# Fitting a Nanobody to a YwqK Family Antitoxin

A phenylalanine near the end of the target chain, ringed by nanobody side chains in the starting model, is the landmark of this site. The target is a YwqK family antitoxin from Dasania, possibly a single domain of it.

Target sequence: MKAIHFFTRLISVSLLCAHIHAQAQADFNCPEGTKKIGVAPPSGTQVKCLNEQGERHGPFWMWYSNGQMMQALQFKNGLEHGKQQAWFPNGNLMMEGVSIDGSRNKGFKYFNYYGEPVDIEFKTAP

Starting nanobody sequence: QVQLQESGGGLVQAGGSLRLSCAASGHTFSIYAMGWFRQAPGKEREFVGAIIPIIGLTSYADSVKDRFTISRDNAKNTVYLEMNNLKPEDTAVYYCAAWRIVGRTSLRDTPPDYWGQGTQVTVSS

Computed backbone of the complex, before any changes:
């Protein structure tokens, strides 16, 4: 009983870890003509794509030290462009929306730590 | 805990500009928002502005809107207050402040969890 249970748990943990790691790396793709900078957890906490001018272009991913994703942003030549997401350290959504050429639209949604929608009077910082 | 250190205060002529910095250290991952308050002599401490550094959202008091800009450098855990077109009524001690991630829905109605020591800004006529 103990040996079978231990063996089963060990196999399951190994397969899950390998699957999660491979899936995270496979989902991050830089556009043609950009350079990938950085690495995902556990080796790093940030991955981005830079164009020839050194500007962000394509996905930008950042994680908390606990391995939870902090930001999943999209850029076009230094400007937010596409789906933008951010999370709290507990994994709850902080922000979600779509940007066009550096501008966030009225469809952006913001949440507090407990997942409740917030009444935001904020604007994007420069 | 979290420590906040302001810098950049000083004396400036009316119409001039000044940039304040606030560097956070310690358990900075617990910080949801950072901001600035000011206290003029004989007056209550008042909200100036705040930023949510992770998502880059800012909010400003009406008295400083369009003259002051808050920005951040997340790699340095630092926020900045750029003050332009300064007026004598902007003379105050400016305090950096921070709020924890503990699920606040309104920063203006919630006392900050951490305070800096303050930096003097003096605007001469």
């Amino acid at each position: 009983m103990k040996a079978i249970h231990f063996f089963t748990r060990l196999i399951s943990v190994s397969l899950l870890c390998a699957h999660i790691h491979a899936q995270a790396q496979a989902d991050f793709n830089c556009p043609e003509g950009t350079k990938k900078i950085g690495v995902a957890p556990p080796s790093g906490t940030q991955v981005k794509c830079l164009n020839e001018q050194g500007e962000r272009h394509g996905p930008f991913w950042m994680w908390y030290s606990n391995g939870q994703m902090m930001q999943a942003l999209q850029f076009k030549n230094g400007l937010e462009h596409g789906k933008q997401q951010a999370w709290f350290p507990n994994g709850n959504l902080m922000m979600e929306g779509v940007s066009i050429d550096g501008s966030r639209n009225k469809g952006f949604k913001y949440f507090n730590y407990y997942g409740e929608p917030v009444d935001i009077e904020f604007k994007t910082a420069p | 805990q979290v420590q906040l250190q302001e810098s950049g205060g000083g004396l400036v002529q009316a119409g001039g500009s000044l940039r304040l910095s606030c560097a956070a250290s310690g358990h900075t991952f617990s910080i949801y928002a950072m901001g600035w308050f000011r206290q003029a002599p004989g007056k209550e401490r008042e909200f100036v502005g705040a930023i949510i550094p992770i998502i880059g959202l800012t909010s400003y008091a009406d008295s400083v809107k369009d003259r002051f800009t808050i920005s951040r450098d997340n790699a340095k855990n630092t926020v900045y207050l750029e003050m332009n077109n300064l007026k004598p009524e902007d003379t105050a001690v400016y305090y950096c402040a921070a709020w924890r991630i503990v699920g606040r829905t309104s920063l203006r109605d919630t006392p900050p969890d951490y305070w800096g020591q303050g930096t003097q800004v003096t605007v001469s006529s």

All structures and binding effects here come from modelling, and none has been measured. Numbering runs sequentially along each chain, with no antibody scheme. Each mutant is compared with the parent sequence, the best nanobody so far, and substitutions are always in the nanobody.

## Hydrophobic contacts across the three CDRs

Problem 1: What happens with phenylalanine in place of Tyr32 and tyrosine in place of Ile52? The original residues rest on target Phe88 and Phe122, respectively.

Solution: The pair is predicted to be harmful, and no reliable pose emerges. A lost hydroxyl or a crowding ring could be responsible.

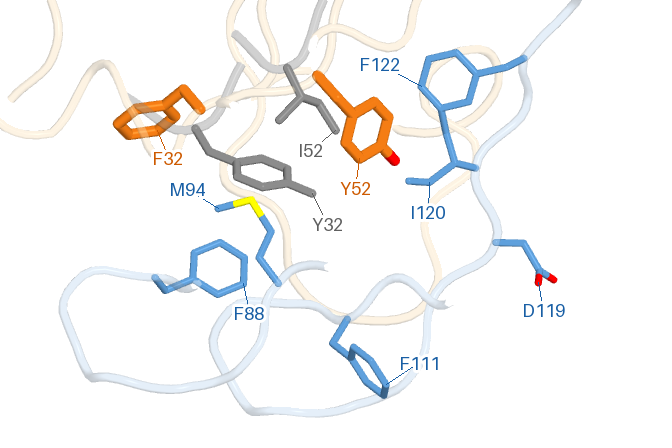
Tyrosine in place of Ile52 and phenylalanine in place of Tyr32 near target Phe88 and Phe122, with old side chains gray, new ones orange and target residues blue. These views use one predicted model apiece and draw its polar contacts as dashes; the text counts only contacts that most of the models share.

Problem 2: How about valine in place of Ile55, with proline in place of Ile101? Ile55 packs against target Met94, Met95 and Tyr110, and its backbone hydrogen-bonds to target Arg104. Ile101 touches target Phe88 and Tyr113.

Solution: This mutant is predicted to be harmful, with an uncertain pose. Valine may pack less fully, or proline may constrain CDR3.

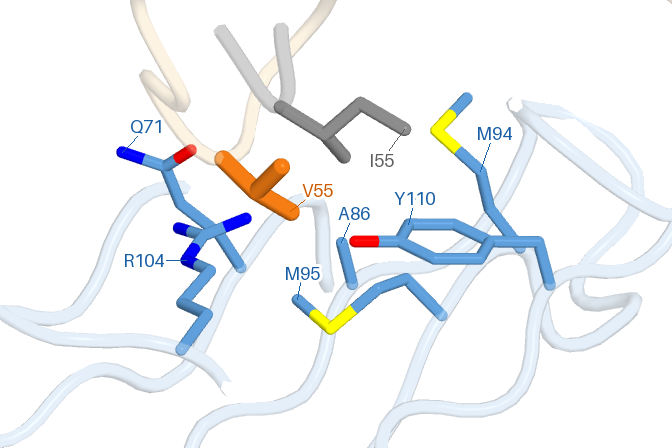
Valine in place of Ile55, with target Met94, Met95 and Tyr110.

Problem 3: What comes of valine in place of Ile54 and leucine in place of Ile101? Ile54 lies on target Met70 and Met94, with a backbone hydrogen bond to target Gln71, while Ile101 meets target Phe88 and Tyr113.

Solution: Together they are predicted to be helpful, and both enter the parent sequence. Val54 keeps the Gln71 bond and Met94 contact, and Leu101 grazes target Asn112 and Tyr113. The nanobody's Arg104 gains a backbone hydrogen bond to target Asn112, and its Leu107 reaches target Ile120. CDR3 may sit better, though neither substitution can claim the credit alone.

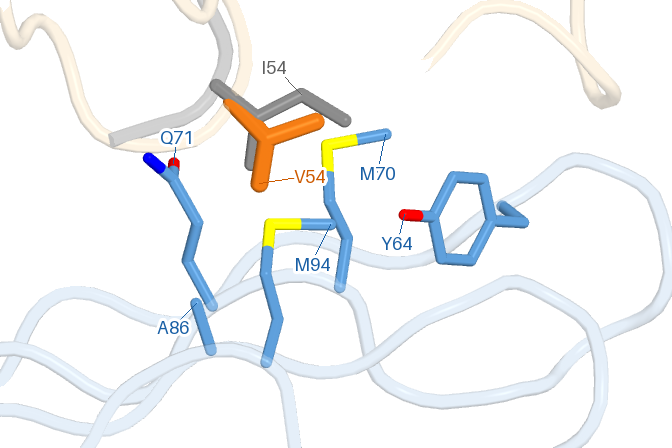
Valine in place of Ile54, with target Met70, Gln71 and Met94.

## CDR2, the methionines and the target's tail

Problem 4: What is the effect of glycine in place of Ile55, which covers target Met94, Met95 and Tyr110?

Solution: It is predicted to be very harmful, leaving no dependable pose. Glycine probably leaves this greasy patch bare and loosens the loop.

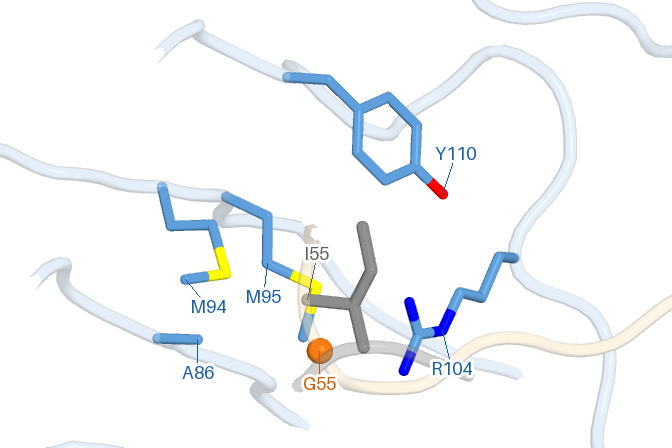
Glycine in place of Ile55, with target Met94, Met95 and Tyr110.

Problem 5: Ser59 lies against target Phe122. How does leucine in place of Ser59 fare?

Solution: The substitution is predicted to be harmful, and the pose becomes uncertain. Leucine often suits an aromatic neighbor, but there may be too little room here.

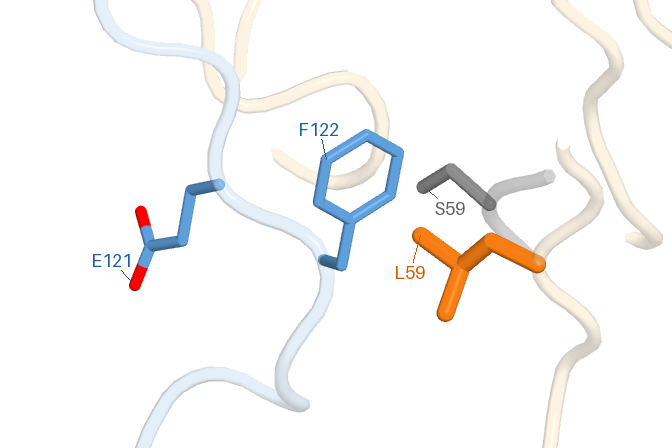
Leucine in place of Ser59, with target Glu121 and Phe122.

Problem 6: What about serine in place of Leu57, which now leans on target Tyr110?

Solution: This is predicted to be very harmful, with no convincing placement. A small polar side chain likely cannot cover the ring as leucine does.

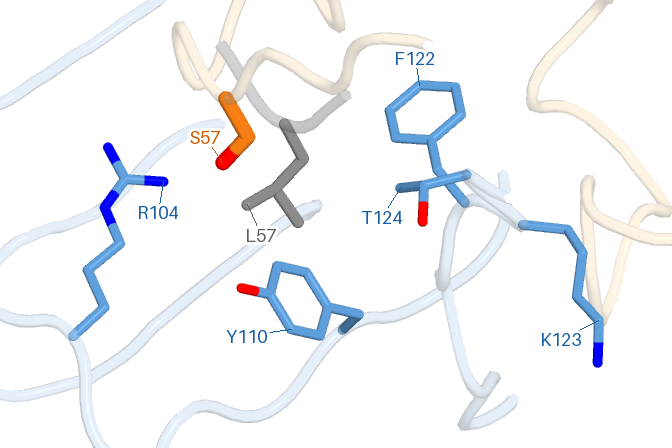
Serine in place of Leu57, with target Tyr110 and Phe122.

Problem 7: Ile52 now contacts target Ile120 and Phe122. What does valine in place of Ile52 do?

Solution: Though only one carbon goes, the mutant is predicted to be very harmful and lacks a reliable pose. Close packing against the target's tail may depend on isoleucine's exact shape.

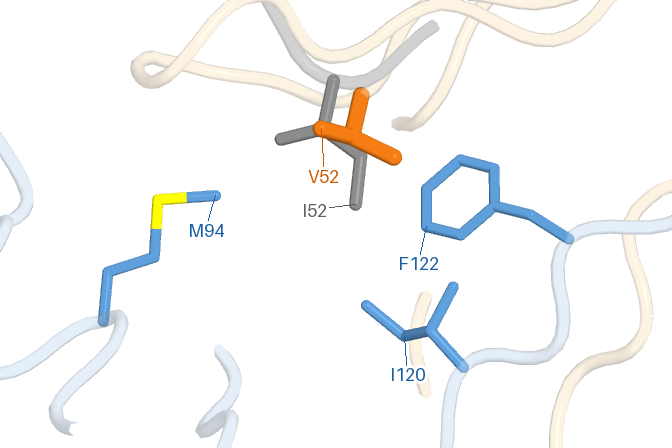
Valine in place of Ile52, with target Ile120 and Phe122.

Problem 8: How does the loop take proline in place of Ile55, the residue that hydrogen-bonds to target Arg104 through its backbone and packs on both nearby methionines?

Solution: Proline is predicted to be very harmful, and the complex is poorly defined. Its ring may distort the backbone while filling less of the patch.

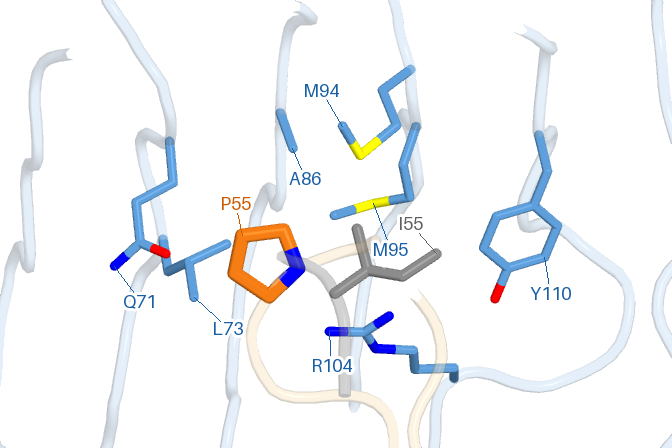
Proline in place of Ile55, with target Met94, Met95 and Arg104.

Problem 9: What if tryptophan in place of Ile55 faces the same target Met94, Met95 and Tyr110?

Solution: The larger residue is predicted to be very harmful, with no trustworthy pose. A broad, rigid ring probably does not fit, so being hydrophobic seems insufficient.

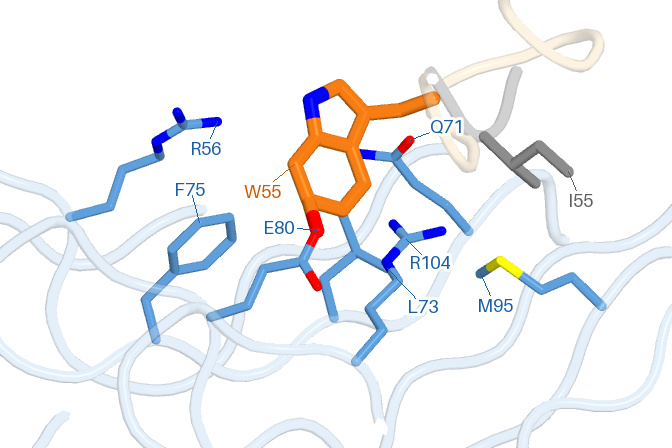
Tryptophan in place of Ile55, with target Gln71, Met95 and Arg104.

Problem 10: What follows from glutamine in place of Ile55 and aspartate in place of Thr58? Ile55 occupies the target's methionine patch, while Thr58 has no steady contact in this parent sequence.

Solution: The combination is predicted to be very harmful, and no pose is credible. Burying a polar amide could be costly, but aspartate may share the blame.

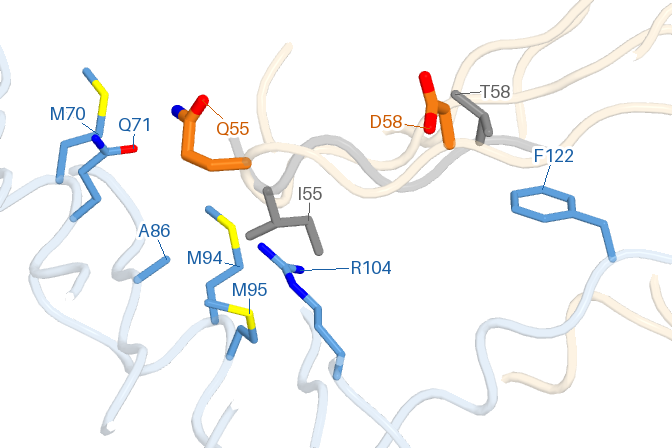
Glutamine in place of Ile55 and aspartate in place of Thr58, with target Met94, Met95 and Phe122.

Problem 11: How does an isomer behave, with leucine in place of Ile52 against target Ile120 and Phe122?

Solution: It is predicted to be harmful. Leu52 keeps both partners, but the nanobody shifts. Its Pro53 gains target Met94, Val54 gains target Phe88, and Leu101 forms a backbone hydrogen bond to target Asn112. Meanwhile Ile55 loses target Tyr110 and Arg104, and Val102 loses target Tyr114. Different branching seems to dislodge neighboring contacts.

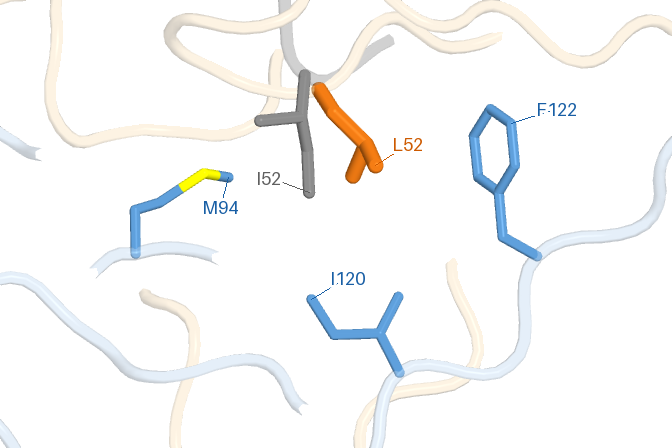
Leucine in place of Ile52, with target Met94, Ile120 and Phe122.

Problem 12: What does valine in place of Ile55 do by itself, where isoleucine meets target Met94, Met95 and Tyr110?

Solution: Valine is predicted to be harmful and gives no settled pose, though it costs less than glycine, proline or tryptophan. It keeps isoleucine's branching but probably falls short of filling the space.

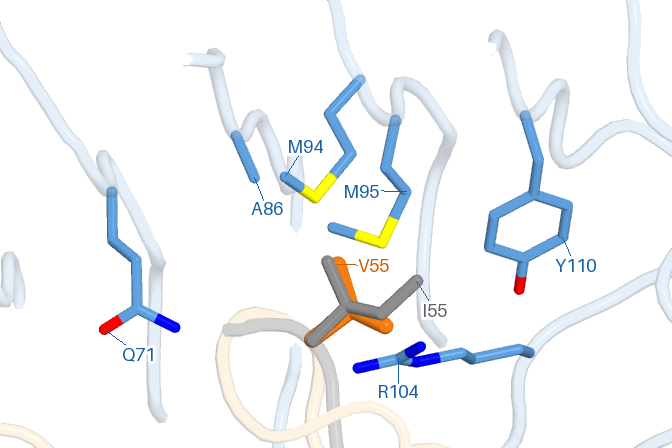
Valine in place of Ile55 on its own, with target Met94, Met95 and Tyr110.

## CDR3 beside Asn112 and Tyr113

Problem 13: Leu101 only brushes target Asn112 and Tyr113. What happens with lysine in place of Leu101?

Solution: Lysine is predicted to be very harmful, with no secure pose. The light contacts do not explain so large an effect.

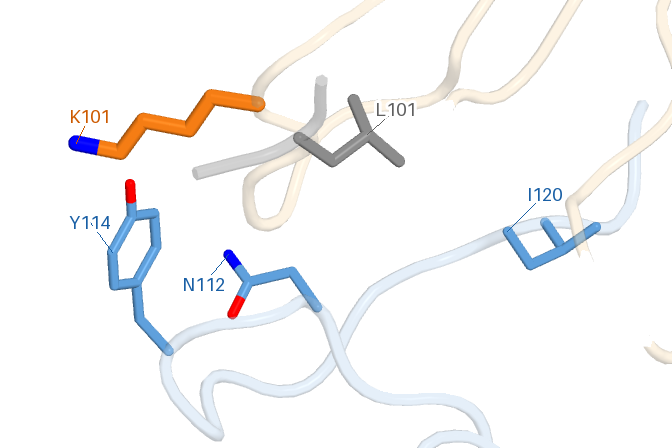
Lysine in place of Leu101, with target Asn112, Tyr114 and Ile120.

Problem 14: And the opposite charge, glutamate in place of Leu101, beside the same two target residues?

Solution: This too is predicted to be very harmful, and the pose is unresolved. Since both charges fare badly, the position may be too sheltered from water for either.

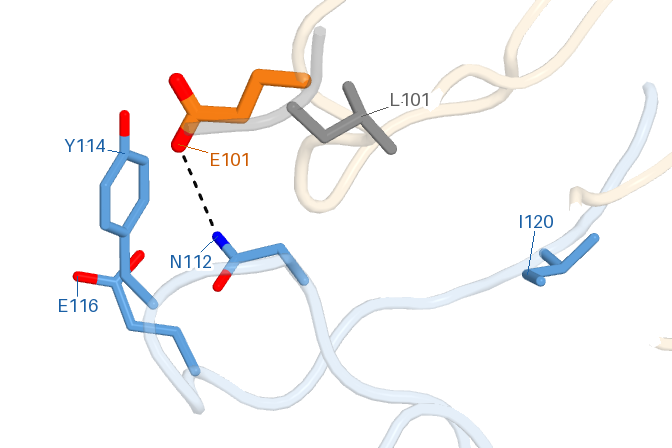
Glutamate in place of Leu101, with target Asn112, Tyr114 and Glu116.

## Around the rim of the interface

Problem 15: In CDR1, Ser30 makes no lasting target contact. What does glycine in place of Ser30 change?

Solution: The substitution is predicted to be helpful and joins the parent sequence. Gly30 lightly touches target Tyr64, Phe88, Pro89 and Met94, and the nanobody's Ile31 gains target Pro89, although its Thr105 loses a backbone hydrogen bond with target Asp119. Dropping the side chain may let CDR1 approach more closely.

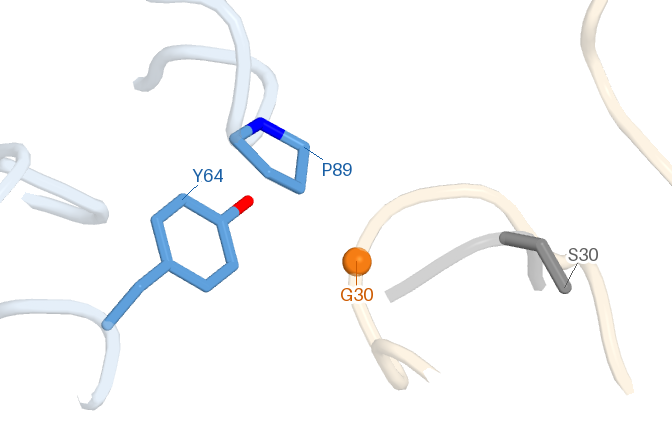
Glycine in place of Ser30, with target Tyr64 and Pro89 and the old nanobody laid onto the new pose.

Problem 16: How do tryptophan in place of Leu57 and aspartate in place of Thr58 fare? Leu57 now spans target Tyr110, Ile120, Phe122, Lys123 and Thr124. Thr58 hydrogen-bonds to the backbone of target Lys123 and touches target Ala125.

Solution: The mutant is predicted to be harmful. Trp57 hydrogen-bonds to the backbone of target Ile120 and packs along Ile120 to Phe122, but leaves Tyr110. Asp58 holds no steady contact. The nanobody's Arg108 reaches target Lys123, yet the gains apparently do not repay the lost backbone pairing and packing.

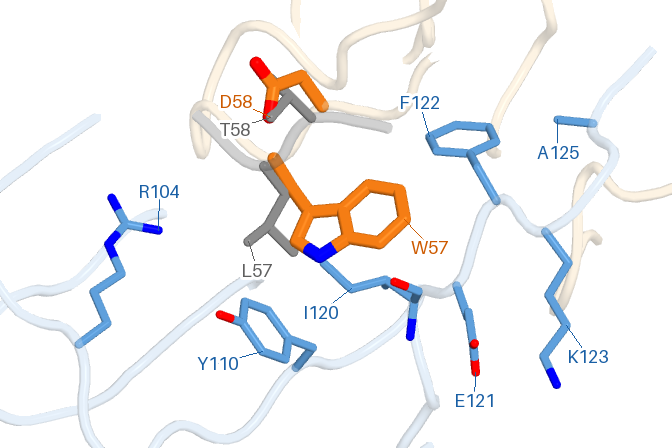
Tryptophan in place of Leu57 and aspartate in place of Thr58, with target Tyr110, Ile120 and Lys123.

Problem 17: What results from serine in place of Ile31, which sits on target Pro89 and Tyr113?

Solution: Serine is predicted to be helpful and is carried forward. It retains only Tyr113, but the nanobody's Leu101 and Val102 gain backbone hydrogen bonds to target Tyr113 and Asn112, respectively, and its Arg104 meets target Val118. Nanobody Ala50 loses target Phe122, and Val102 stops packing on Tyr113. Less bulk in CDR1 may let CDR3 settle against the target's loop.

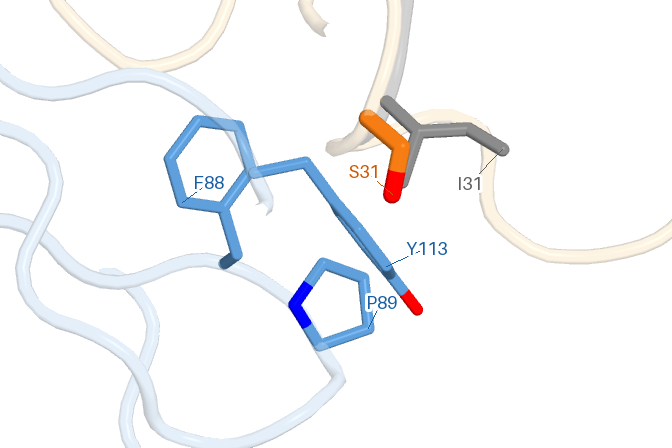
Serine in place of Ile31, with target Phe88, Pro89 and Tyr113.

Problem 18: What about threonine in place of Val102 and lysine in place of the nanobody's Arg104? Val102 has its backbone bond to target Asn112 and rests on target Tyr114, while Arg104 touches target Val118.

Solution: The pair is predicted to be harmless but brings no clear gain, so the parent sequence stands. Thr102 preserves both contacts, and Lys104 keeps Val118 while adding target Glu116. Similar shape at one position and the same charge at the other probably explain the tie.

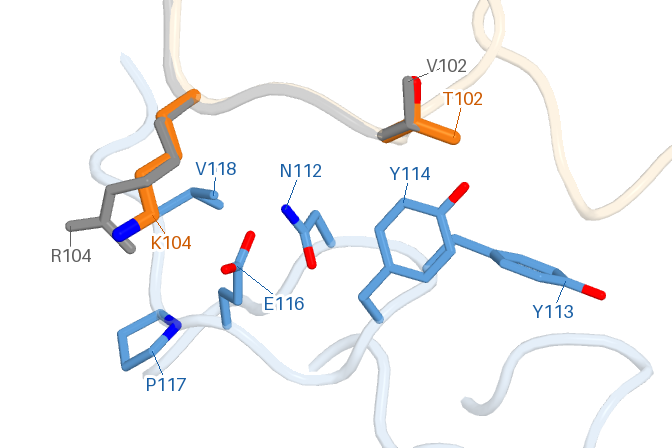
Threonine in place of Val102 and lysine in place of Arg104, with target Asn112, Tyr114, Glu116 and Val118.

## What this target asks of a binder

The best design is mutant 17, carrying Gly30, Ser31, Val54 and Leu101. It is predicted to be far better than the start, with moderate confidence in its modelled interface.

Final nanobody sequence: QVQLQESGGGLVQAGGSLRLSCAASGHTFGSYAMGWFRQAPGKEREFVGAIIPVIGLTSYADSVKDRFTISRDNAKNTVYLEMNNLKPEDTAVYYCAAWRLVGRTSLRDTPPDYWGQGTQVTVSS

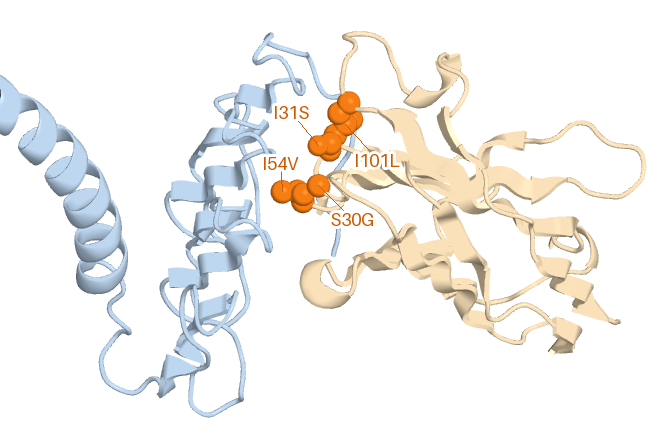
The final complex, with the target pale blue, the nanobody pale orange and side chains that differ from the start as orange spheres.

The predictions favor closely fitted aliphatic side chains in CDR2: Ile52 on target Phe122, Ile55 on target Met94, Met95 and Tyr110, and Leu57 on target Tyr110, Ile120 and Phe122. Val54 suits target Met70 and Met94, though it arrives only alongside Leu101. Thr58 pairs with the backbone of target Lys123, and small Ser59 fits beside target Phe122.

They also favor small residues at nanobody positions 30 and 31, and an uncharged, hydrophobic Leu101 against target Phe88, with the CDR3 backbone bonding to target Asn112 and Tyr113. Nanobody positions 102 and 104 appear to tolerate conservative changes. The models argue against reshaping Ile52 or Ile55, shrinking Leu57 to serine, enlarging Ser59 to leucine, or putting either charge at position 101.